# Mutations in a minibinder against the ferric uptake regulation protein

The target is the ferric uptake regulation protein from Pseudomonadota.

Target sequence: MTQTATRETALKEAEAACLRRGATLTPLRRQVLELVLDADAPVGAYALLDRLKATRPGAAPPTVYRALDFLLEQGLIHKLERLNAYIGCTDAGHGHAHDHHHPHQFLICRTCGATTEITDHGVAHAIEAAARRAGFALAEATVEIEGTCARCLA

Starting binder sequence: QKFKIKVDKEEYKYYKSLDIDQLIEELEFYKKFLFKYKKDGFHPGDEDRKQVKQIIILLYILIFEKLKKQ

Here is the predicted structure of the unmutated complex.
């Protein structure tokens, strides 16, 4: 199976998920998602806009931001605040936003920028417990952990 | 005399398909965009503000058209 065919399957699943939630994955929203999923690293809105203009000359920054906002709301992408950039959901079967209590946990290398998502149940449990102790109803959590990757440590 | 709204054809088609509640949701997003600074490098400058205003005008027109048909 080619990379393109695997990506098309992911996009069709995203479209179906949006439909189940009463939302529409418009052609622009679909293309923005595809660009985020195709990137080897987290991608910023400017880079997305530049790539979009190659096939959509009328693309404008506000509509790209609207598309990103929609994709965040659907749980299809995540924003890494540290990098001011977006990354696709790598959590197969967990692409549904608020129905899963796993905080998204990202390891960000400050030397090379490599970003890896991990799923540590101890961290997730600690966050849930802390929120409960504070009387806070946890909806969603994102953990951004900055450090040095194994490659850069060598 | 005539205002020309420069909005992408695919986006225009999408907005035109929305009901009033959905159009209001779009309108609220773009209004907030005008009053917020973006930390990802987009600052609402003159060109960005013009583009947003054009979208807002279109959304108002579509809302009023649907209200007149009620």
């Amino acid at each position: 199976m080619t990379q393109t065919a695997t990506r098309e399957t992911a996009l069709k699943e995203a479209e179906a998920a949006c439909l189940r939630r009463g939302a529409t994955l418009t052609p622009l929203r679909r293309q923005v998602l595809e660009l985020v999923l195709d990137a080897d690293a987290p991608v910023g809105a400017y880079a997305l806009l530049d790539r979009l203009k190659a096939t959509r000359p009328g693309a404008a920054p506000p509509t790209v931001y609207r598309a990103l906002d929609f994709l965040l709301e659907q749980g299809l992408i995540h924003k890494l605040e540290r990098l001011n950039a977006y990354i696709g959901c790598t959590d197969a079967g967990h692409g549904h936003a608020h129905d899963h209590h796993h905080p998204h946990q990202f390891l960000i290398c400050r030397t090379c920028g490599a970003t890896t998502e991990i799923t540590d149940h101890g961290v997730a449990h600690a966050i849930e417990a802390a929120a409960r102790r504070a009387g806070f109803a946890l909806a969603e959590a994102t953990v951004e952990i900055e450090g040095t990757c194994a490659r850069c440590l060598a | 005399q005539k205002f020309k709204i420069k909005v992408d054809k695919e986006e225009y088609k999408y907005y035109k398909s929305l009901d009033i509640d959905q159009l209001i949701e779009e309108l609220e997003f773009y209004k907030k965009f005008l009053f917020k600074y973006k930390k990802d490098g987009f600052h609402p400058g003159d060109e960005d503000r013009k583009q947003v205003k054009q979208i807002i005008i279109l959304l108002y027109i579509l809302i009023f058209e649907k209200l007149k048909k009620q």

All structures and outcomes described here are computed predictions rather than measurements, and real binding may differ.

## Contacts around target R56 and Y65

The first candidate carries E10D in the binder's first helix, where E10 only grazes target P27 and R56. The mutation is best called neutral for predicted binding and is not kept. D10 rests against P27 and forms a salt bridge with R56, but binder E11 and D40 lose their packing on target T63 and Y65, respectively, which may cancel the gain.

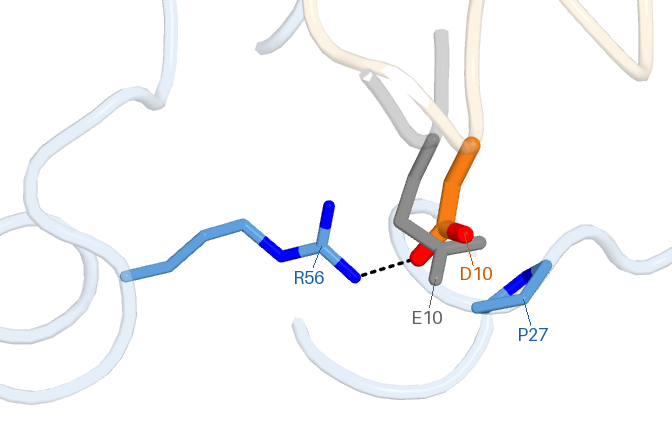
E10D beside target P27 and R56, with the old side chain in gray, the new one in orange and target residues in blue. Dashes in these pictures mark polar contacts in a single prediction; the text goes by what most predictions agree on, which may be fewer bonds.

K39V replaces a binder loop lysine that has no consistent partner on the target. Relative to the starting design, it seems to leave modelled complex formation unaffected, so K39 stays. Valine lies against target Y65, a gain perhaps offset by lost packing of binder E11 on target T63 and of binder D40 on target N84.

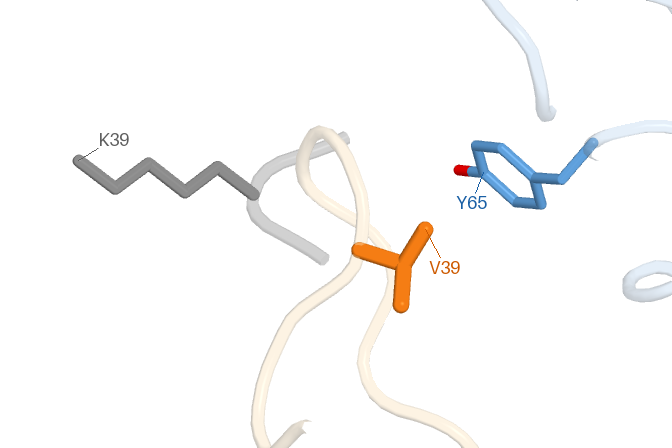
K39V beside target Y65, with the old binder superimposed on the new pose.

## The second helix and target P62 to D69

Y30K removes a ring in the binder's second helix that lies against target P62 and R66. The variant's predicted binding underperforms that of the starting design, and Y30 is retained. No reliable arrangement of the complex emerges. Lysine probably lacks the broad packing surface of a ring, and it brings a positive charge toward R66.

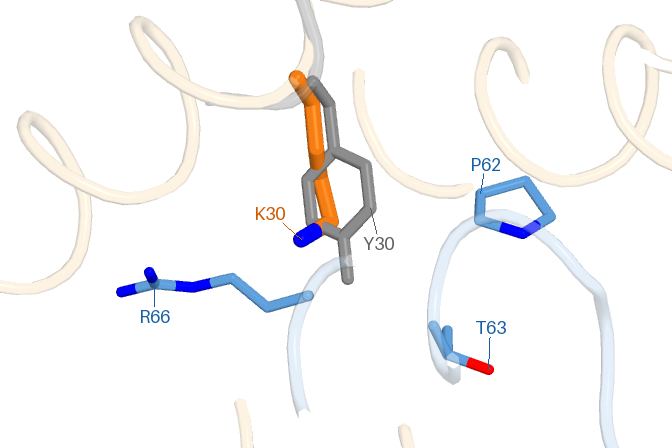
Y30K placed on the earlier pose, near target P62, T63 and R66.

F29W enlarges the neighboring binder ring, which contacts target Y65, R66 and D69. Predicted binding after this mutation is stronger, making it the best design so far. Tryptophan preserves that packing and adds a hydrogen bond to D69, while binder K39 gains a salt bridge to the same residue. The indole's NH, which phenylalanine lacks, plausibly contributes to the gain.

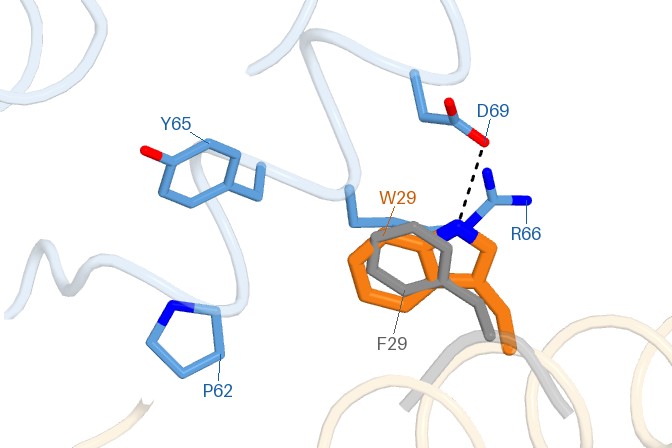
F29W among target P62, Y65, R66 and D69.

W29D then exchanges that indole, with its packing and hydrogen bond, for a small acid. The change seems to hurt predicted binding severely and is discarded. The binder can no longer be placed with confidence, probably because aspartate covers little surface and may repel target D69.

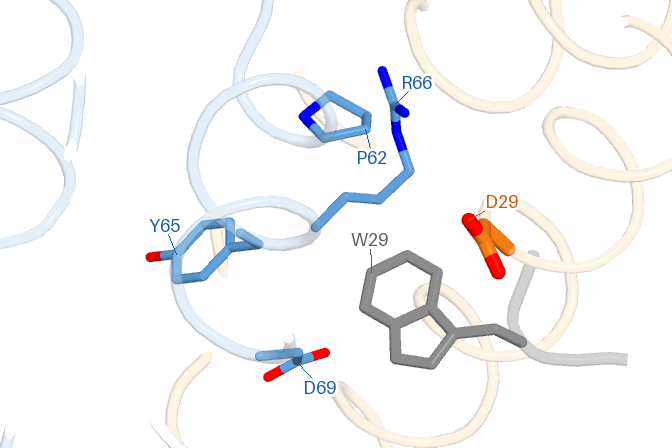
W29D among target P62, Y65, R66 and D69.

## The binder loop and the helices around it

The next candidate combines Y14R, Y37I, F42L and Q51E. Binder Y14 contacts target T24, T26 and R29, and binder Q51 skims target G58, A60, P62 and T63. In the binder's loop, Y37 rests on target Y65, and F42 on target Y46, P61 and Y65. With these mutations, the binder is predicted to grip the target less well, and none is kept.

L42 preserves the partners of F42, but I37 loses contact and E51 only brushes A60. R14 still packs against T26 and R29, yet sits near the like charges of target R29 and R66. The salt bridges from binder E26 to target R29 and from binder K39 to target D69 disappear, although binder D8 gains one with target R56. Repulsion is a plausible cause, but no mutation is isolated.

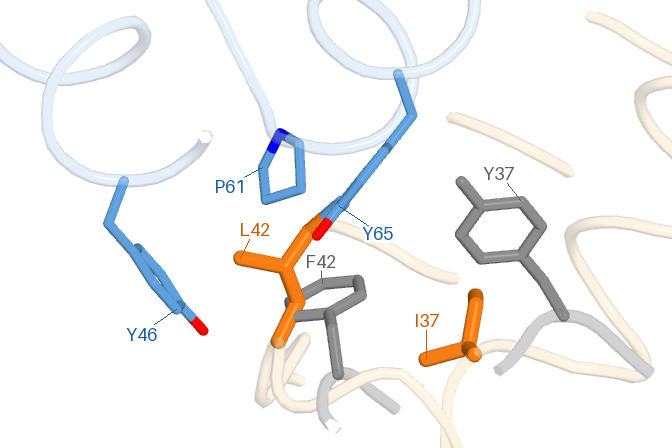
F42L and Y37I beside target Y46, P61 and Y65.

Y37F removes only the hydroxyl from the binder ring that rests on target Y65. This counts as neutral for predicted binding, and Y37 stays. Phenylalanine packs on the same residue, suggesting that the hydroxyl is dispensable, even though binder K39 loses its salt bridge to target D69 and binder D40 its hydrogen bond to target Y86.

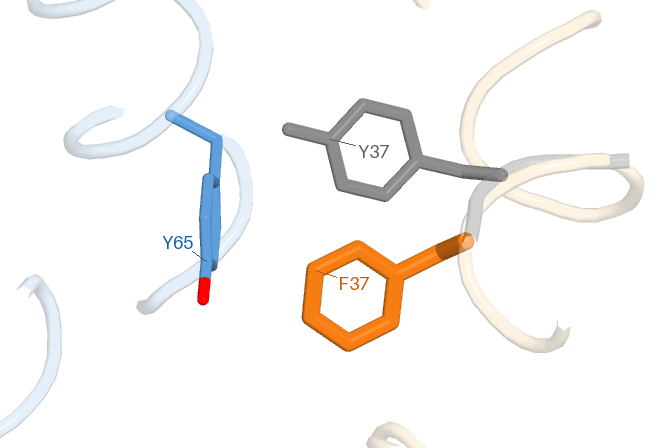
Y37F beside target Y65.

E11D, E26V, F33Y and K39E are introduced together. Binder E11 touches target T63, binder E26 pairs with target R29 and R66, binder F33 covers target P62 and Y65, and binder K39 meets target Y65 and D69. Relative to the best design so far, the set seems to strongly disfavor modelled complex formation and is dropped. There is no dependable structure to inspect. Removing an acid from beside the arginines and adding one near D69 could both contribute.

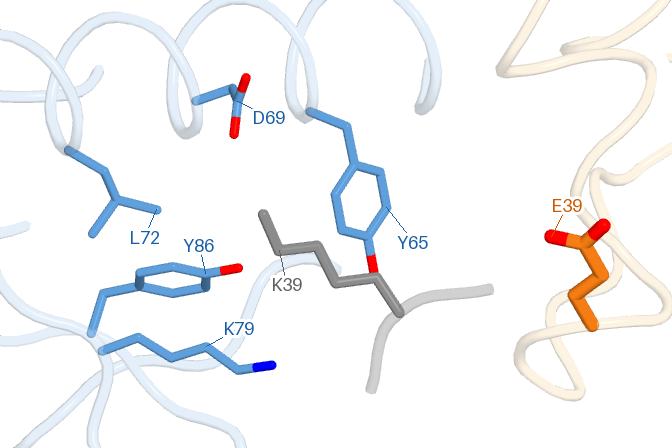
K39E placed on the earlier pose, near target Y65, D69, L72, K79 and Y86.

E10V alters a glutamate that, in the design carrying F29W, packs against target P27 and forms a salt bridge with target R56. This variant's predicted binding falls short of the best design so far, so E10 remains. Valine only brushes R56, and binder F33 loses its packing on target Y65. The contacts do not establish which change, if either, is responsible.

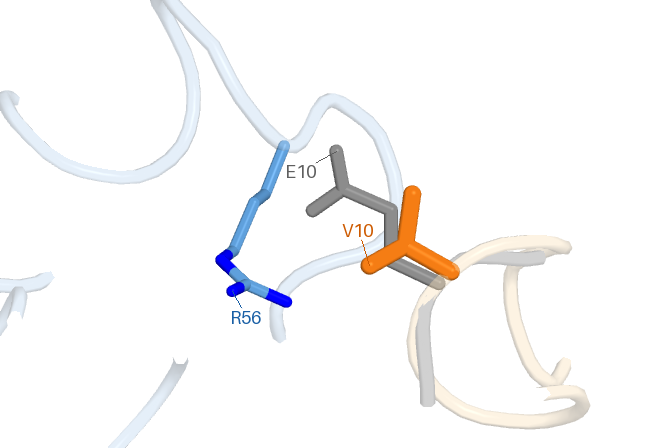
E10V beside target R56, with the old binder superimposed on the new pose.

F33V shrinks the second-helix side chain that covers target P62 and Y65. Computed binding after the mutation is weaker, and it is set aside. Valine makes no lasting contact and the binder shifts, gaining some interactions but losing the loop's salt bridges to target D69 and K79. The ring's reach probably helps to seat the binder.

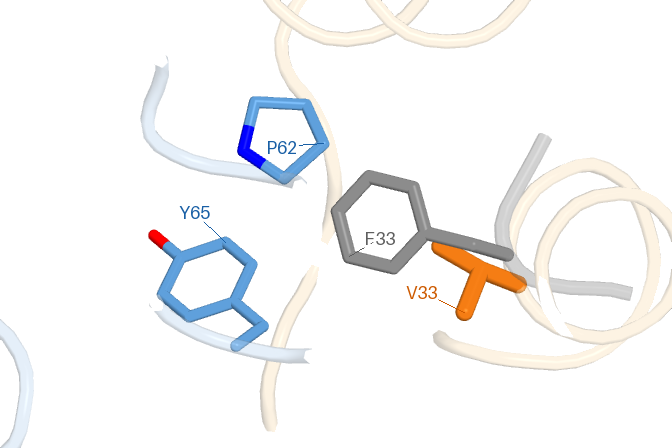
F33V beside target P62 and Y65.

D48K reverses the charge of a third-helix residue lying against target P61 and P62. The change appears to hurt predicted binding greatly, and D48 is retained. No trustworthy pose results. These prolines sit at the start of a target helix, where partial positive charge may suit a short acid much better than a long lysine.

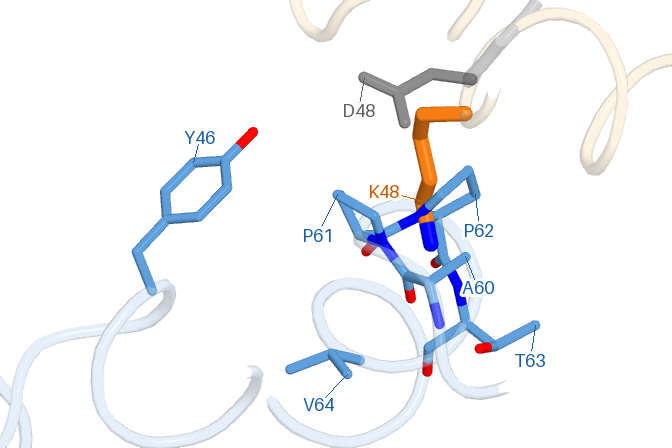
D48K placed on the earlier pose, near target Y46 and A60 to V64.

E10F puts a ring in place of the binder glutamate that meets target P27 and R56. With it, the binder is expected to grip about as well as before, and the mutation is not adopted. F10 scarcely reaches R56. The pose shifts, with binder E11 and Y14 gaining hydrogen bonds to target T63 and T26, respectively, as Y14 leaves target T24 and R29. Since phenylalanine also gives up the salt bridge, that loss alone cannot explain the valine result.

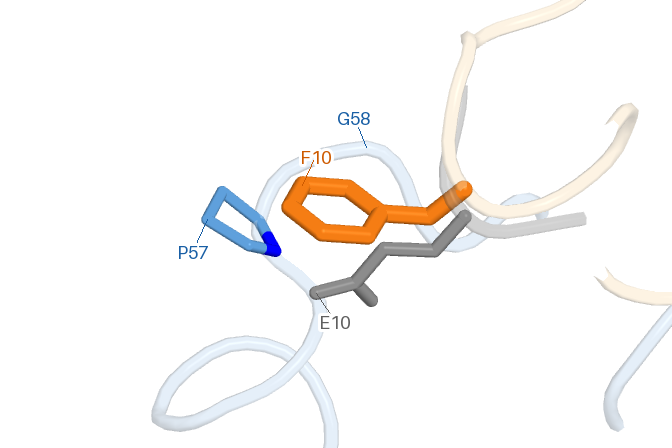
E10F near target P57 and G58, with the old binder superimposed on the new pose.

Another candidate joins E10D, E26A, F33M and K39L. The original side chains supply salt bridges to target R56, R29, R66 and D69, along with packing on target P27, P62 and Y65. The combination amounts to a heavy loss for predicted binding and is rejected. Its placement on the target is uncertain. E10D alone is neutral in the starting design, which points tentatively to the other mutations, and this is the second set to fare badly without binder E26.

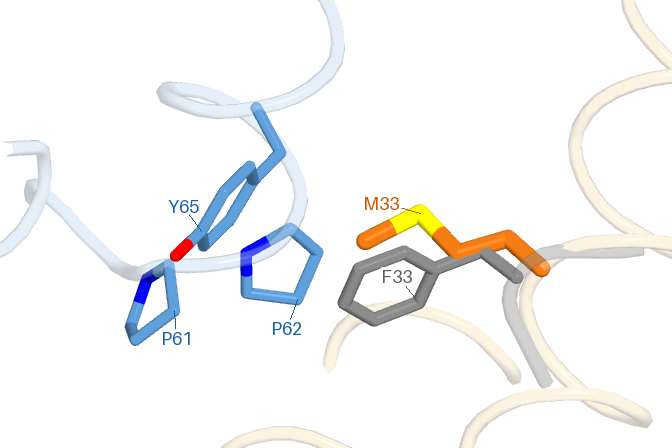
F33M placed on the earlier pose, near target P61, P62 and Y65.

## The aromatic pair facing target R66

W29M substitutes a flexible, nonpolar chain for the indole lying on target Y65, R66 and D69. Compared with the best design so far, it seems to sharply disfavor modelled complex formation, so W29 stays. No convincing bound arrangement is found. Hydrophobicity alone appears insufficient at a site that probably needs a broad, rigid ring.

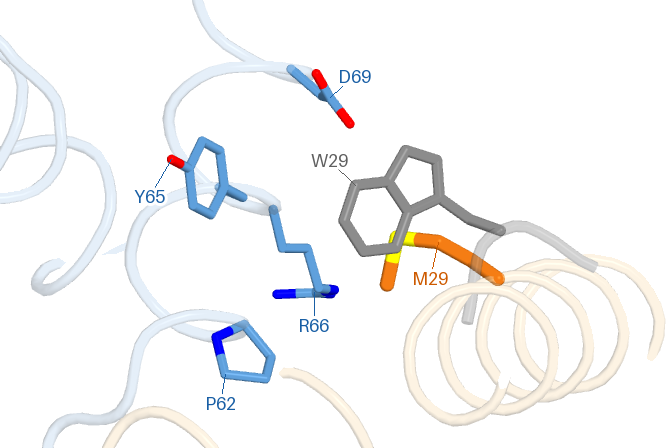
W29M among target P62, Y65, R66 and D69.

Y30W enlarges the binder ring against target P62 and R66. The variant's predicted binding parallels that of the best design so far, which keeps Y30. Tryptophan contacts the same partners. Taken with Y30K, this suggests that an aromatic face matters here more than its exact size.

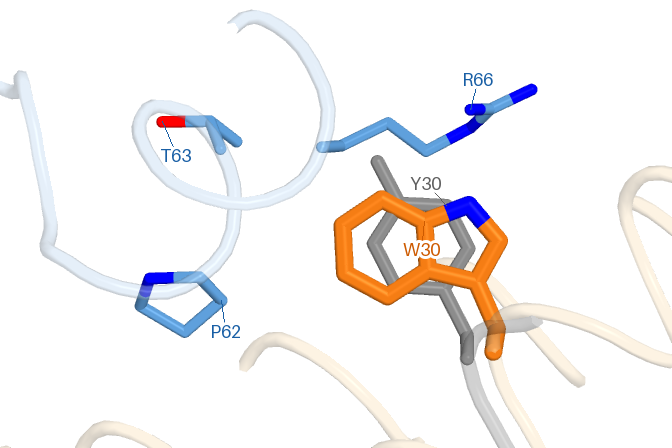
Y30W beside target P62, T63 and R66.

## The target segment from G22 to R29

Y14D replaces the first-helix tyrosine that lies on target T24, T26 and R29 and hydrogen bonds to that arginine. Predicted binding after Y14D is stronger, and the mutation is carried forward with F29W. Aspartate packs against target T26 and P27 and hydrogen bonds to the backbone of target L28. Binder L18 now reaches target T24, and binder E11 and Q22 gain hydrogen bonds to target T63 and G22, respectively. Meanwhile, binder E10 loses target P27 and R56, and binder F33 loses target Y65. A short acid probably suits the exposed backbone NH groups where this target helix begins.

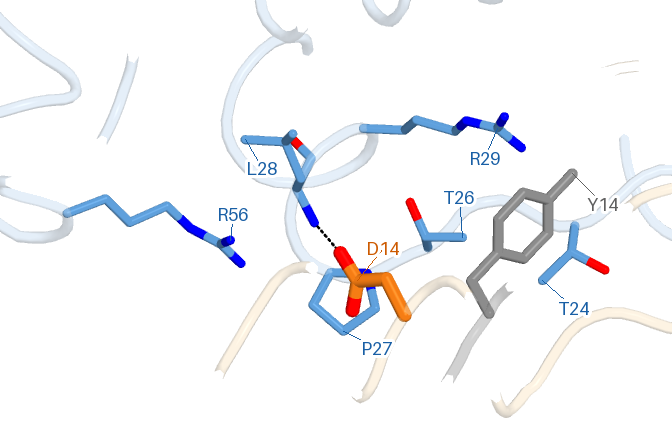
Y14D among target T24, T26, P27, L28, R29 and R56.

L18S puts a small polar residue in place of the binder loop leucine now touching target T24. The change seems to hurt predicted binding and is not kept. Serine has no stable contact, and the hydrogen bonds from binder D14 and Q22 to the target backbone vanish. Leucine's packing may hold those neighbors in position.

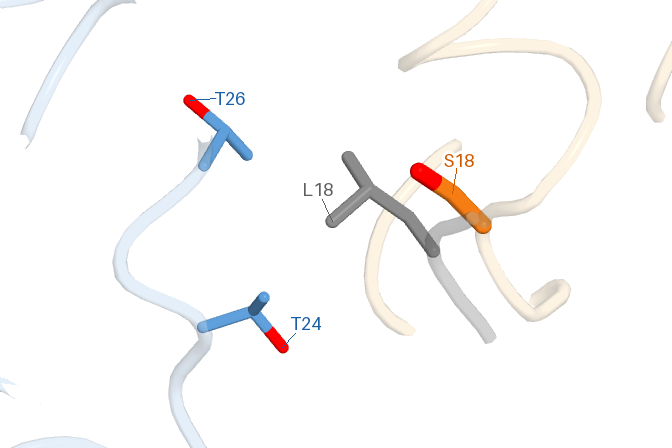
L18S beside target T24 and T26.

K2L, S17T, Q22E and K36I come as a group. Of the original binder residues, only Q22 consistently engages the target, through hydrogen bonds to T24 and the backbone of G22. With these mutations, the binder is predicted to grip better, and all four enter the best design so far. E22 packs against target A23 and hydrogen bonds to both the side chain and backbone of T24. T17 only grazes target T24 and T26, while L2 and I36 have no regular partners. The clearest contact change is at binder position 22, but the gain can be assigned only to the group.

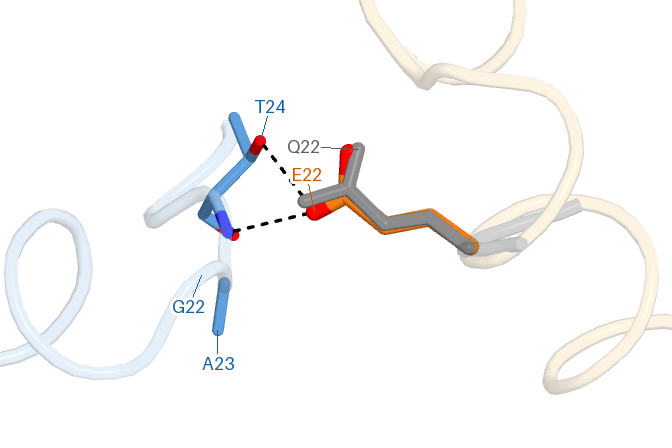
Q22E beside target G22, A23 and T24.

E11Y, L18H, E22Y and W29Y together alter the binder residues that meet target T63, T24, A23 and the patch formed by Y65, R66 and D69. This candidate rates as a large loss for predicted binding and is discarded. The complex is too uncertain for new contacts to be read. Bulky rings may disrupt the hydrogen bonding of binder E11 and E22, and tyrosine may not reproduce the indole's fit, but these effects cannot be separated.

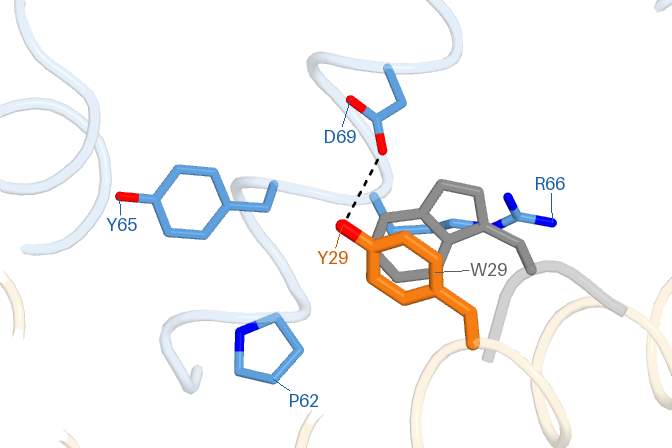
W29Y among target P62, Y65, R66 and D69.

## The interface as a whole

The best design overall carries K2L, Y14D, S17T, Q22E, F29W and K36I. Its predicted binding is far better than that of the starting design, and its interface is modelled with confidence.

Final binder sequence: QLFKIKVDKEEYKDYKTLDIDELIEELEWYKKFLFIYKKDGFHPGDEDRKQVKQIIILLYILIFEKLKKQ

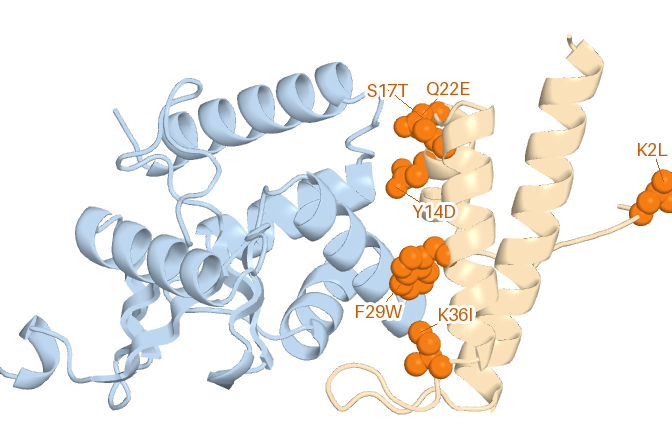
The final complex, with the target in pale blue, the binder in pale orange and side chains that differ from the start as orange spheres.

The predictions favor an aromatic second helix against target P62, Y65, R66 and D69. Binder position 29 does best with tryptophan, which both packs and donates a hydrogen bond. Position 30 accepts tyrosine or tryptophan, and position 33 prefers phenylalanine to valine. Nearby, binder F42 covers target Y46, P61 and Y65, and binder D48 and V52 rest on target P62. Complementary charges surround this core, with binder E26 facing target R29 and R66, binder K39 facing target D69, and binder D40 facing target K79, although their individual worth is not established.

Along target A23 to L28, the predictions favor acids that accept backbone hydrogen bonds, with a nonpolar residue between them. On the binder these are D14, which also pairs with target R56 in the final design, L18 and, less certainly, E22. The changes to avoid are removing the rings at binder positions 29, 30 or 33, placing lysine at 30 or 48, shrinking L18 to serine and putting valine at 10. Evidence from combined mutations also cautions against removing binder E26 or bringing a positive charge toward the target's arginines.